# Mutating a minibinder against bacterial cytochrome c

The target is a bacterial cytochrome c.

Target sequence: MKLRFNNYTYFSFGIVLFTIFSFQKKTAYDLKASIARGKEVYVAYCLSCHMEPGNGIEGVYPPLAKSDYLMADKKRSIQQVLYGATNEMKVNGKIYNTPMPGFDLTDEQASDVLNYARNSWGNKGGAIKPEEVAAARKK

Starting binder sequence: DPFVELLLRAFYEMARNQMKRVIEAAESGDLKKARELYRRAKRQMAKDRRFYMRQIIKHLRKKQ

Predicted starting complex, target first:
Amino acid sequence: MKLRFNNYTYFSFGIVLFTIFSFQKKTAYDLKASIARGKEVYVAYCLSCHMEPGNGIEGVYPPLAKSDYLMADKKRSIQQVLYGATNEMKVNGKIYNTPMPGFDLTDEQASDVLNYARNSWGNKGGAIKPEEVAAARKK
Amino acid sequence: DPFVELLLRAFYEMARNQMKRVIEAAESGDLKKARELYRRAKRQMAKDRRFYMRQIIKHLRKKQ
Repeated sequence: MKLRFNNYTYFSFGIVLFTIFSFQKKTAYDLKASIARGKEVYVAYCLSCHMEPGNGIEGVYPPLAKSDYLMADKKRSIQQVLYGATNEMKVNGKIYNTPMPGFDLTDEQASDVLNYARNSWGNKGGAIKPEEVAAARKK
Repeated sequence: DPFVELLLRAFYEMARNQMKRVIEAAESGDLKKARELYRRAKRQMAKDRRFYMRQIIKHLRKKQ
């Protein structure tokens, strides 16, 4: 007869569980969303040289697709997209020396475009976060 | 000089692509996006022009 009021004391437990789950959700980086935003940056600044399939032009513009050079070094990739690349480089055993300009990107845009390139065309790379871009900027 | 021609072509192709995106945004009626894209395109094209001219001049001086 009075057991029904005691059975509704779980009302307080709902508040506690909600708080715990809400706290845990704020730690994950959304790489998938970053990749999607990065495609727009790629189309704007990268596509005309590196092409839609990321294959570049052999001997002229290096590939980003399955690129040993791209995938080997996050910090170098960040600095090259921001400040350009003017030095000779070897990509998948071939030499490239066409200069690439730097691009006026926010930390988020630079991280997003690199996450797109590093996770497209068969590439699989860990996330680059905006704070890593900030840390890699020159003084 | 094929290197000079390559760099000039790269500059014009990049500039054309950036302006194409501005025009597409304007044609779609998104004037706020079009204005922002144009502001960014102007700044980036000026930076690209300075960069490619530096590389061309450096190349021509080394041929002497």

Every structure and binding outcome here comes from computation, with nothing measured by experiment.

## 1. What do L to Y at position 6 and Q to H at position 18 do?

The starting binder is the first template, the sequence each design is built from and compared with. On its first helix, L6 touches target V60 and T98, and Q18 touches target Y45.

The pair is strongly disfavored by the calculation. Y6 keeps target V60 and gains a backbone hydrogen bond with target Y61 but loses T98, while H18 still meets target Y45. Tyrosine may be too bulky here, though either mutation could be responsible.

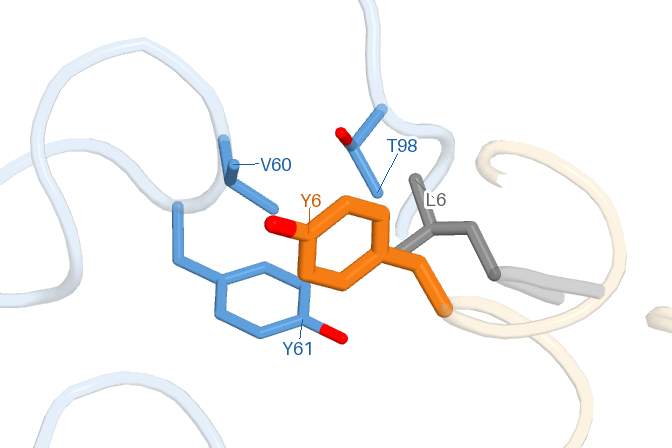
L to Y at position 6, with the old side chain in gray, the new one in orange, and target V60, Y61 and T98 in blue. Dashes in these pictures mark polar contacts in a single prediction; the discussion ignores those that don't recur across predictions.

## 2. How does F to L at position 51 fare?

F51, on the binder's second helix, rests against target loop residues T86, P99, M100 and P101.

This design is predicted to bind far more weakly, and it cannot be placed on the target with confidence. Leucine is also hydrophobic, so this proline-rich surface probably needs the size or flat face of the ring.

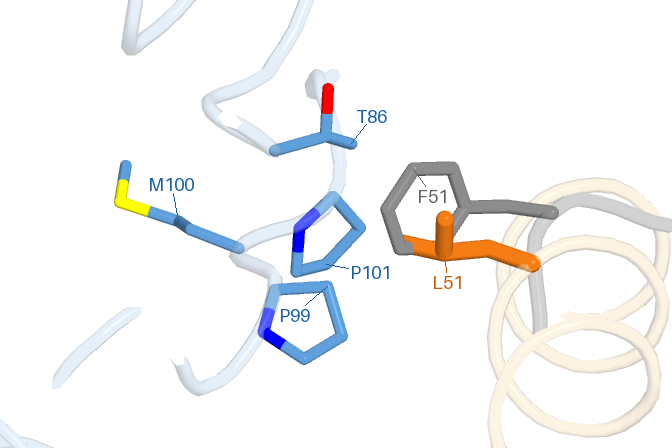
F to L at position 51, beside target T86, P99, M100 and P101.

## 3. What happens with M to Y at position 14?

M14 reaches from the binder's first helix to target P101 and F103.

The mutation is predicted to impair binding. Y14 keeps target F103 and trades P101 for Y45, while binder Q18 and Q44 both lose contact with that tyrosine. The rigid ring may be crowding out its neighbors.

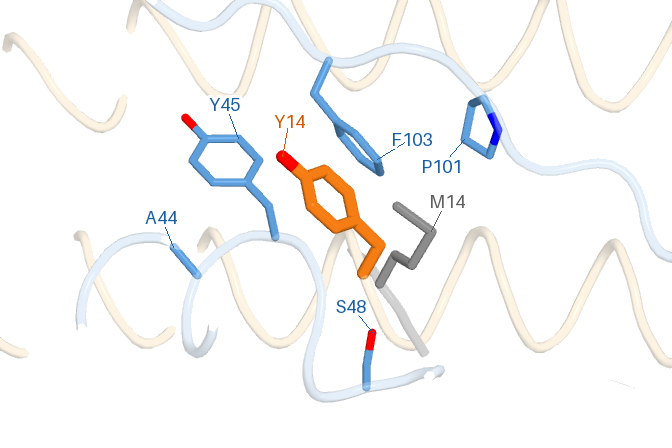
M to Y at position 14, with target Y45, P101 and F103.

## 4. What does E to G at position 13 change?

Binder E13, on the first helix, only grazes target S48.

The calculation favors this design, and it becomes the template. G13 makes just as little contact with target S48, so the contacts do not explain the gain.

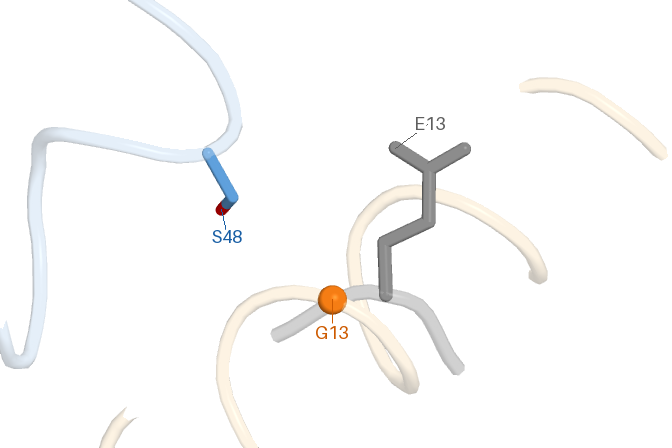
E to G at position 13, near target S48.

## 5. What about M to F at position 14 with R to Q at position 21?

In the new template, M14 lies against target Y45 and F103. Binder R21 touches target A44 and forms a salt bridge with target E40.

The result is inferior by the score. F14 keeps both aromatic partners, but Q21 retains only target A44. Nearby contacts also shift, and binder R40 loses its hydrogen bond to target Q109. The missing charge pair and the bulkier ring are both plausible causes.

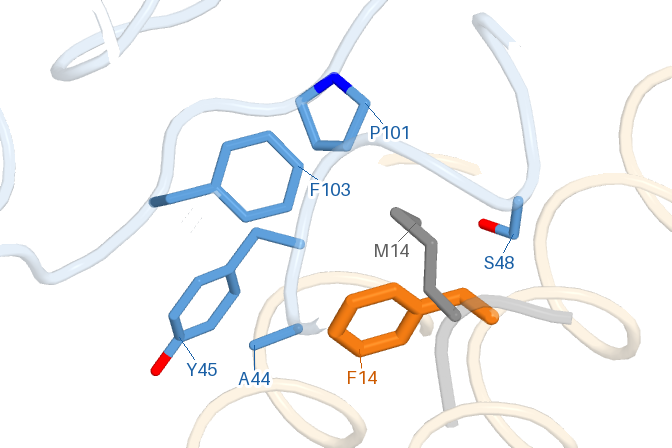
M to F at position 14, with target Y45, P101 and F103.

## 6. How do L to Y at position 7 and M to E at position 14 play out?

On the binder's first helix, L7 touches target P99, and M14 sits against target Y45 and F103.

Predicted binding is much weaker, and no reliable bound arrangement emerges. Burying a carboxylate against aromatic rings is likely costly, although the tyrosine at position 7 may contribute.

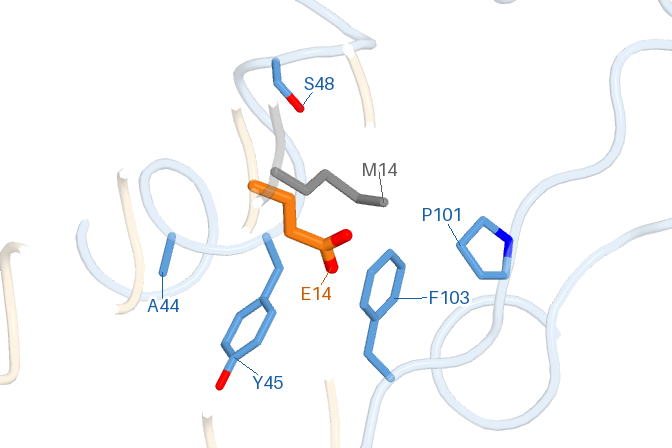
M to E at position 14, near target Y45, P101 and F103.

## 7. What comes of L to F at position 7 and R to F at position 43?

Binder L7 contacts target P99, while R43, on the second helix, forms a salt bridge with target D104.

The calculation disfavors the pair. F7 still reaches target P99, but binder F3 no longer does. F43 touches target D104 without being able to pair with its charge. Either loss could account for the decline.

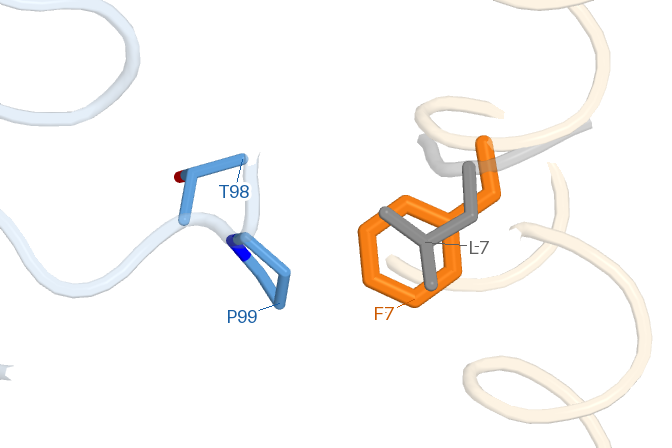
L to F at position 7, beside target T98 and P99.

## 8. What follows from N to D at position 17 and Q to S at position 18?

Binder N17 hydrogen-bonds to the backbone of target V43 and touches target A44. Its neighbor Q18 lies against target A44 and Y45.

This design is predicted to bind more weakly. D17 merely brushes target S48, and S18 has no lasting contact. Charged aspartate lacks asparagine's side-chain hydrogen-bond donor, and serine is shorter than glutamine, so both may loosen the hold on this target helix.

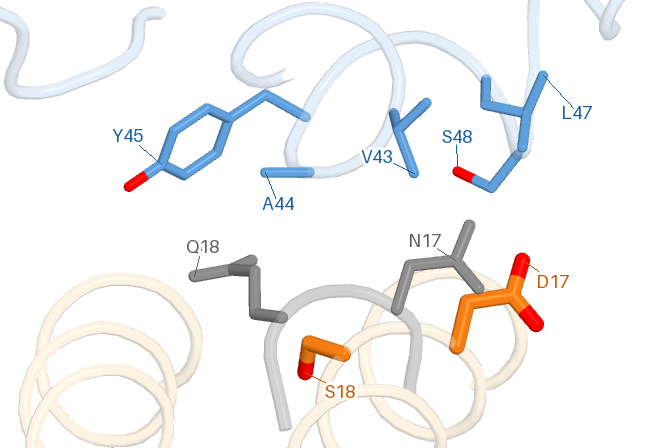
N to D at position 17 and Q to S at position 18, with target V43, A44, Y45 and S48.

## 9. What does Q to S at position 18 do alone?

Binder N17 stays in place, and only Q18, which touches target A44 and Y45, changes.

The single mutation is inferior by the score. S18 finds no stable partner, and binder L6 loses contact with target Y61. In this template, serine seems too short to replace glutamine's packing.

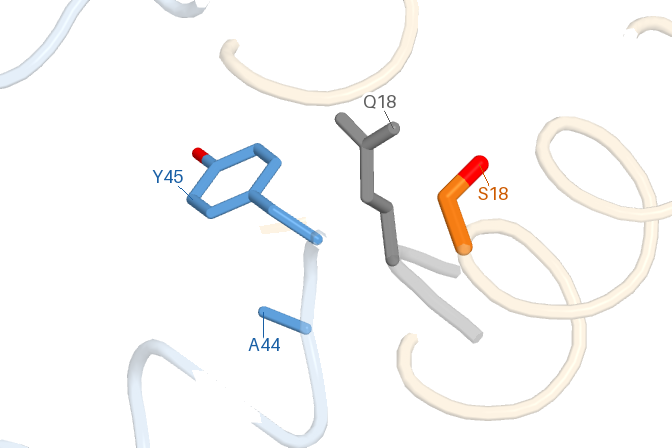
Q to S at position 18, with target A44 and Y45.

## 10. How does R to Y at position 43 fare?

Binder R43 pairs its positive charge with target D104.

The mutation is predicted to impair binding severely. Y43 makes no consistent contact with the target, and binder F51 loses target T86. The salt bridge may help hold the second helix in position.

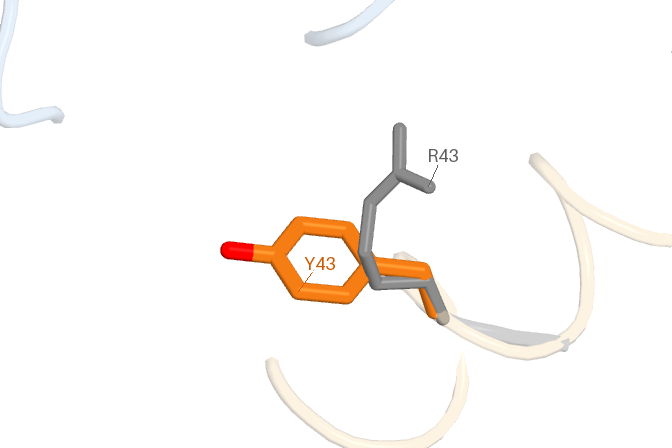
R to Y at position 43, with the old binder overlaid on the new pose and no target residue close enough to draw.

## 11. What about Q to S at position 18 with R to Q at position 40?

Binder Q18 contacts target A44 and Y45, and R40, on the second helix, hydrogen-bonds to target Q109.

This design is predicted to bind more tightly, and both mutations join G13 in the template. Q40 keeps the bond to target Q109 and adds one to the backbone of target D104, while S18 now touches target Y45. Since S18 alone is disfavored, Q40 makes the difference, perhaps through its added bond. Whether Q40 would help without S18 is untested.

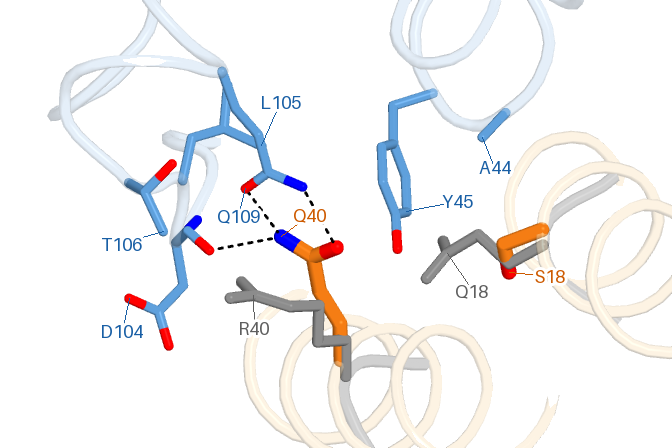
R to Q at position 40 and Q to S at position 18, with target A44, Y45, D104 and Q109.

## 12. What happens with F to E at position 51?

Binder F51 covers target T86 and the loop from P99 to P101.

The design is far inferior by the score, with no dependable placement on the target. Glutamate removes the ring and brings charge to a largely nonpolar patch. Together with the leucine result, this suggests that a broad aromatic side chain matters here.

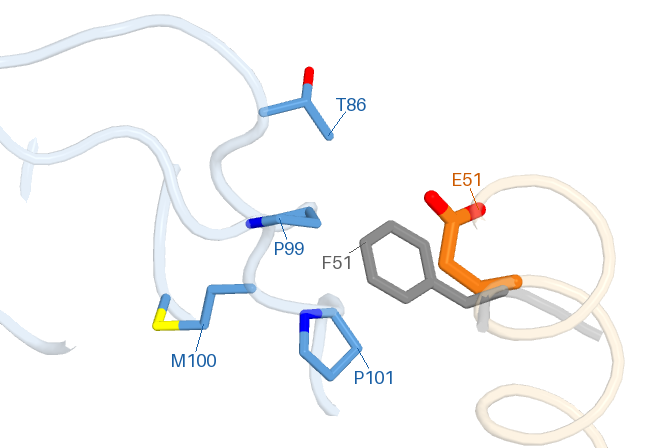
F to E at position 51, overlaid on the earlier design's pose, with target T86, P99, M100 and P101.

## 13. What does R to E at position 43 do?

This mutation reverses the charge of binder R43, the salt-bridge partner of target D104.

The calculation strongly disfavors it. E43 holds no steady contact, and several first-helix contacts disappear. Binder K47 pairs with target D104 instead, apparently without making up the loss. Repulsion may contribute, but the missing arginine salt bridge is common to the F, Y and E variants.

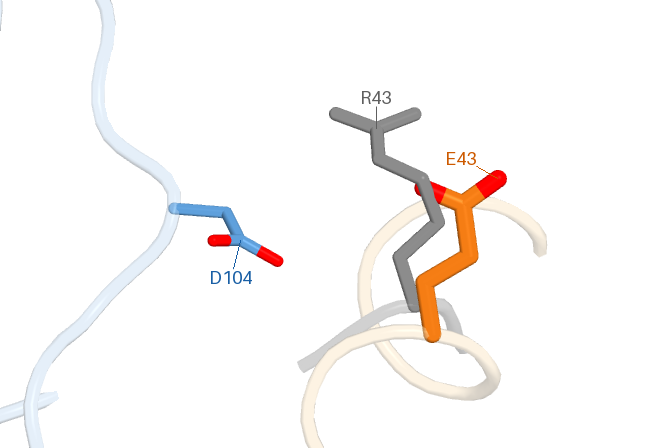
R to E at position 43, with target D104.

## 14. How does M to I at position 14 play out?

Binder M14 sits against the rings of target Y45 and F103.

The mutation is predicted to improve binding, so I14 enters the template. It keeps both partners. Elsewhere, binder S18 gains a backbone-to-backbone hydrogen bond with target A44, binder Q40 reaches target Y45, and binder D48 meets target P101, though binder R21 packs less against target E40. A compact, branched hydrophobe may let both helices settle more snugly.

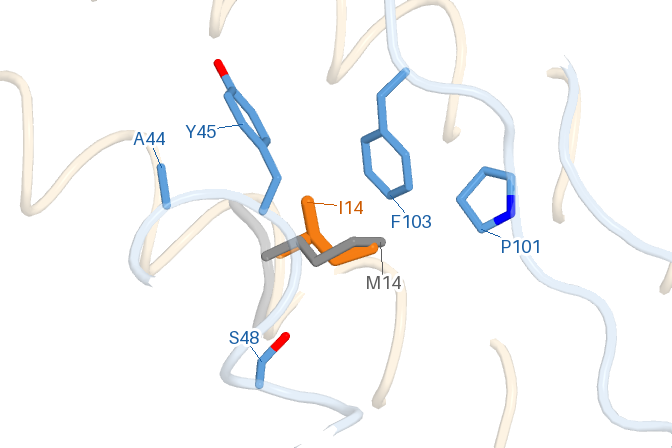
M to I at position 14, among target A44, Y45, P101 and F103.

## 15. What comes of A to S at position 10 and K to R at position 47?

On the binder's first helix, A10 lightly touches target C49 and Y61. On the second, K47 rests on target G102.

The score is about the same, and the template is kept. S10 hydrogen-bonds to target Y61, and R47 adds a bond to the backbone of target L82. These bonds may only repay the cost of taking polar groups out of water.

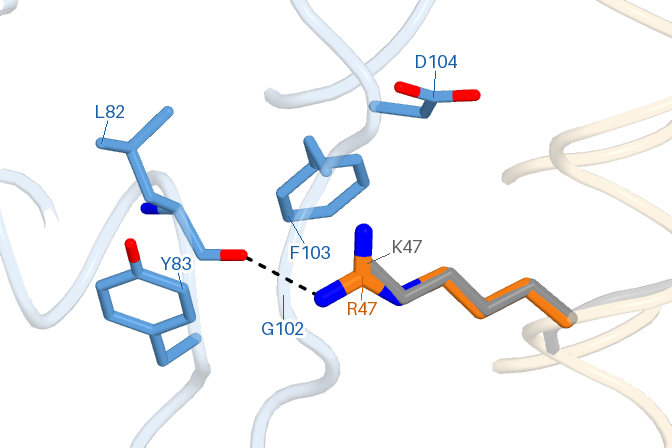
K to R at position 47, near target L82, G102 and D104.

## 16. What does F to I at position 3 change?

F3, near the start of the binder, touches target P99.

Predicted binding is essentially unchanged, and the template keeps F3. I3 has no persistent target contact, which suggests that this outlying interaction contributes little.

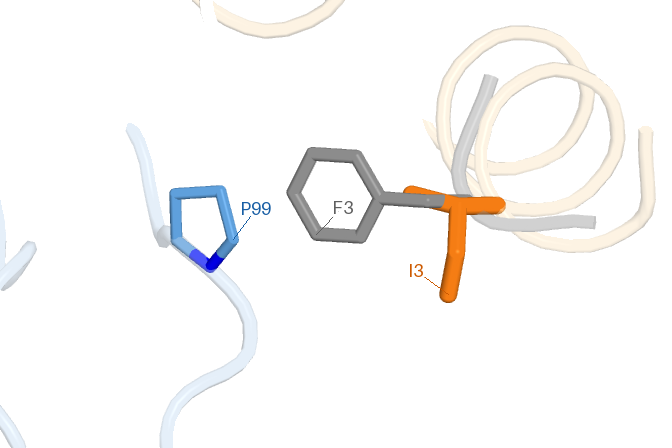
F to I at position 3, with target P99.

## 17. How does G to N at position 13 fare?

Binder G13 makes only glancing contact with target S48.

The calculation has no clear preference, so G13 stays. N13 hardly reaches target S48 either. Since asparagine does about as well, the earlier gain may owe more to removing glutamate than to adding glycine.

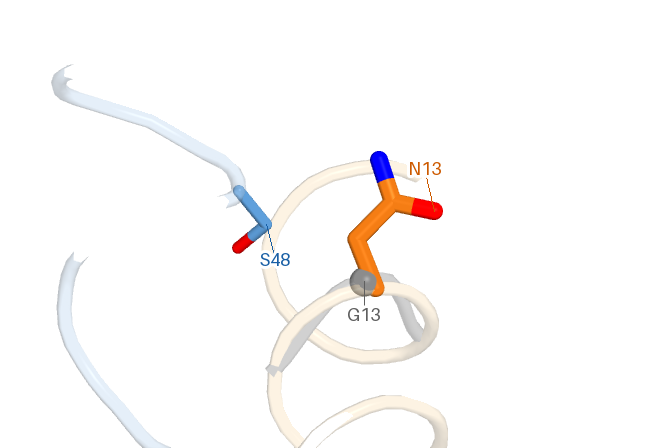
G to N at position 13, near target S48.

## 18. What do L to F at position 6 and I to K at position 14 do?

Binder L6 lies against target V60 and Y61, and binder I14 against target Y45 and F103.

The pair is predicted to bind far more weakly, and its position on the target becomes uncertain. As with glutamate, a charge at position 14 probably suits the aromatic patch poorly, though neither charged residue is tested alone.

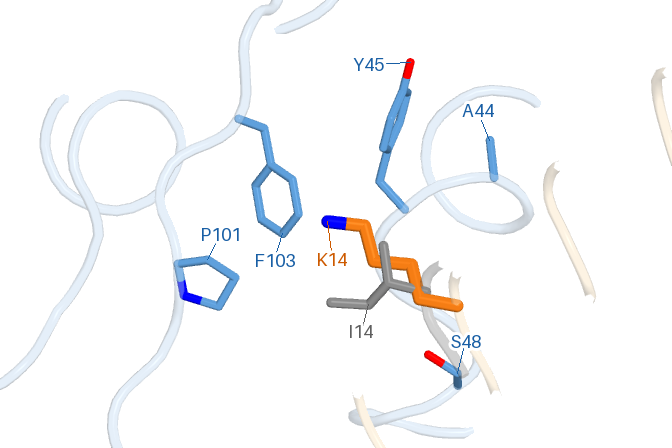
I to K at position 14, with target Y45, P101 and F103.

## What this target wants from a binder

The best overall is design 14, which is far superior to the starting binder by the score. It carries E to G at position 13, M to I at position 14, Q to S at position 18 and R to Q at position 40.

Final binder sequence: DPFVELLLRAFYGIARNSMKRVIEAAESGDLKKARELYRQAKRQMAKDRRFYMRQIIKHLRKKQ

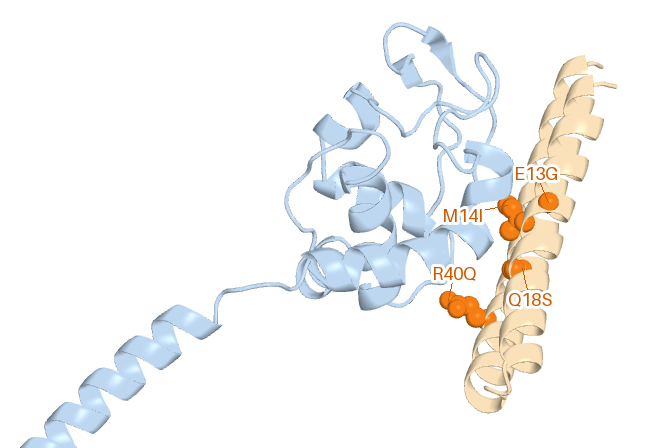
The final complex, with the target in pale blue, the binder in pale orange, and side chains that differ from the start as orange spheres.

The predictions favor a binder whose second helix holds the target's loops. That calls for an aromatic ring at position 51, against target T86 and P99 to P101, and an arginine at position 43 to pair with target D104. Glutamine is favored at position 40, at least alongside S18, where it hydrogen-bonds to target Q109 and the D104 backbone. Binder Q44 also bonds to the loop backbone, though no mutation tests its importance.

On the first helix, the calculation prefers a nonaromatic hydrophobe at position 14, with isoleucine ahead of methionine, against target Y45 and F103. Position 13 does better with glycine than glutamate, and tolerates asparagine. Binder L6, N17 and R21, the last paired with target E40, seem worth keeping, though that evidence comes from double mutations.

The changes predicted to weaken binding are removing the ring at position 51, giving up the salt bridge at position 43, placing tyrosine (and probably phenylalanine or a charge) at position 14, and shortening position 18 to serine without Q40.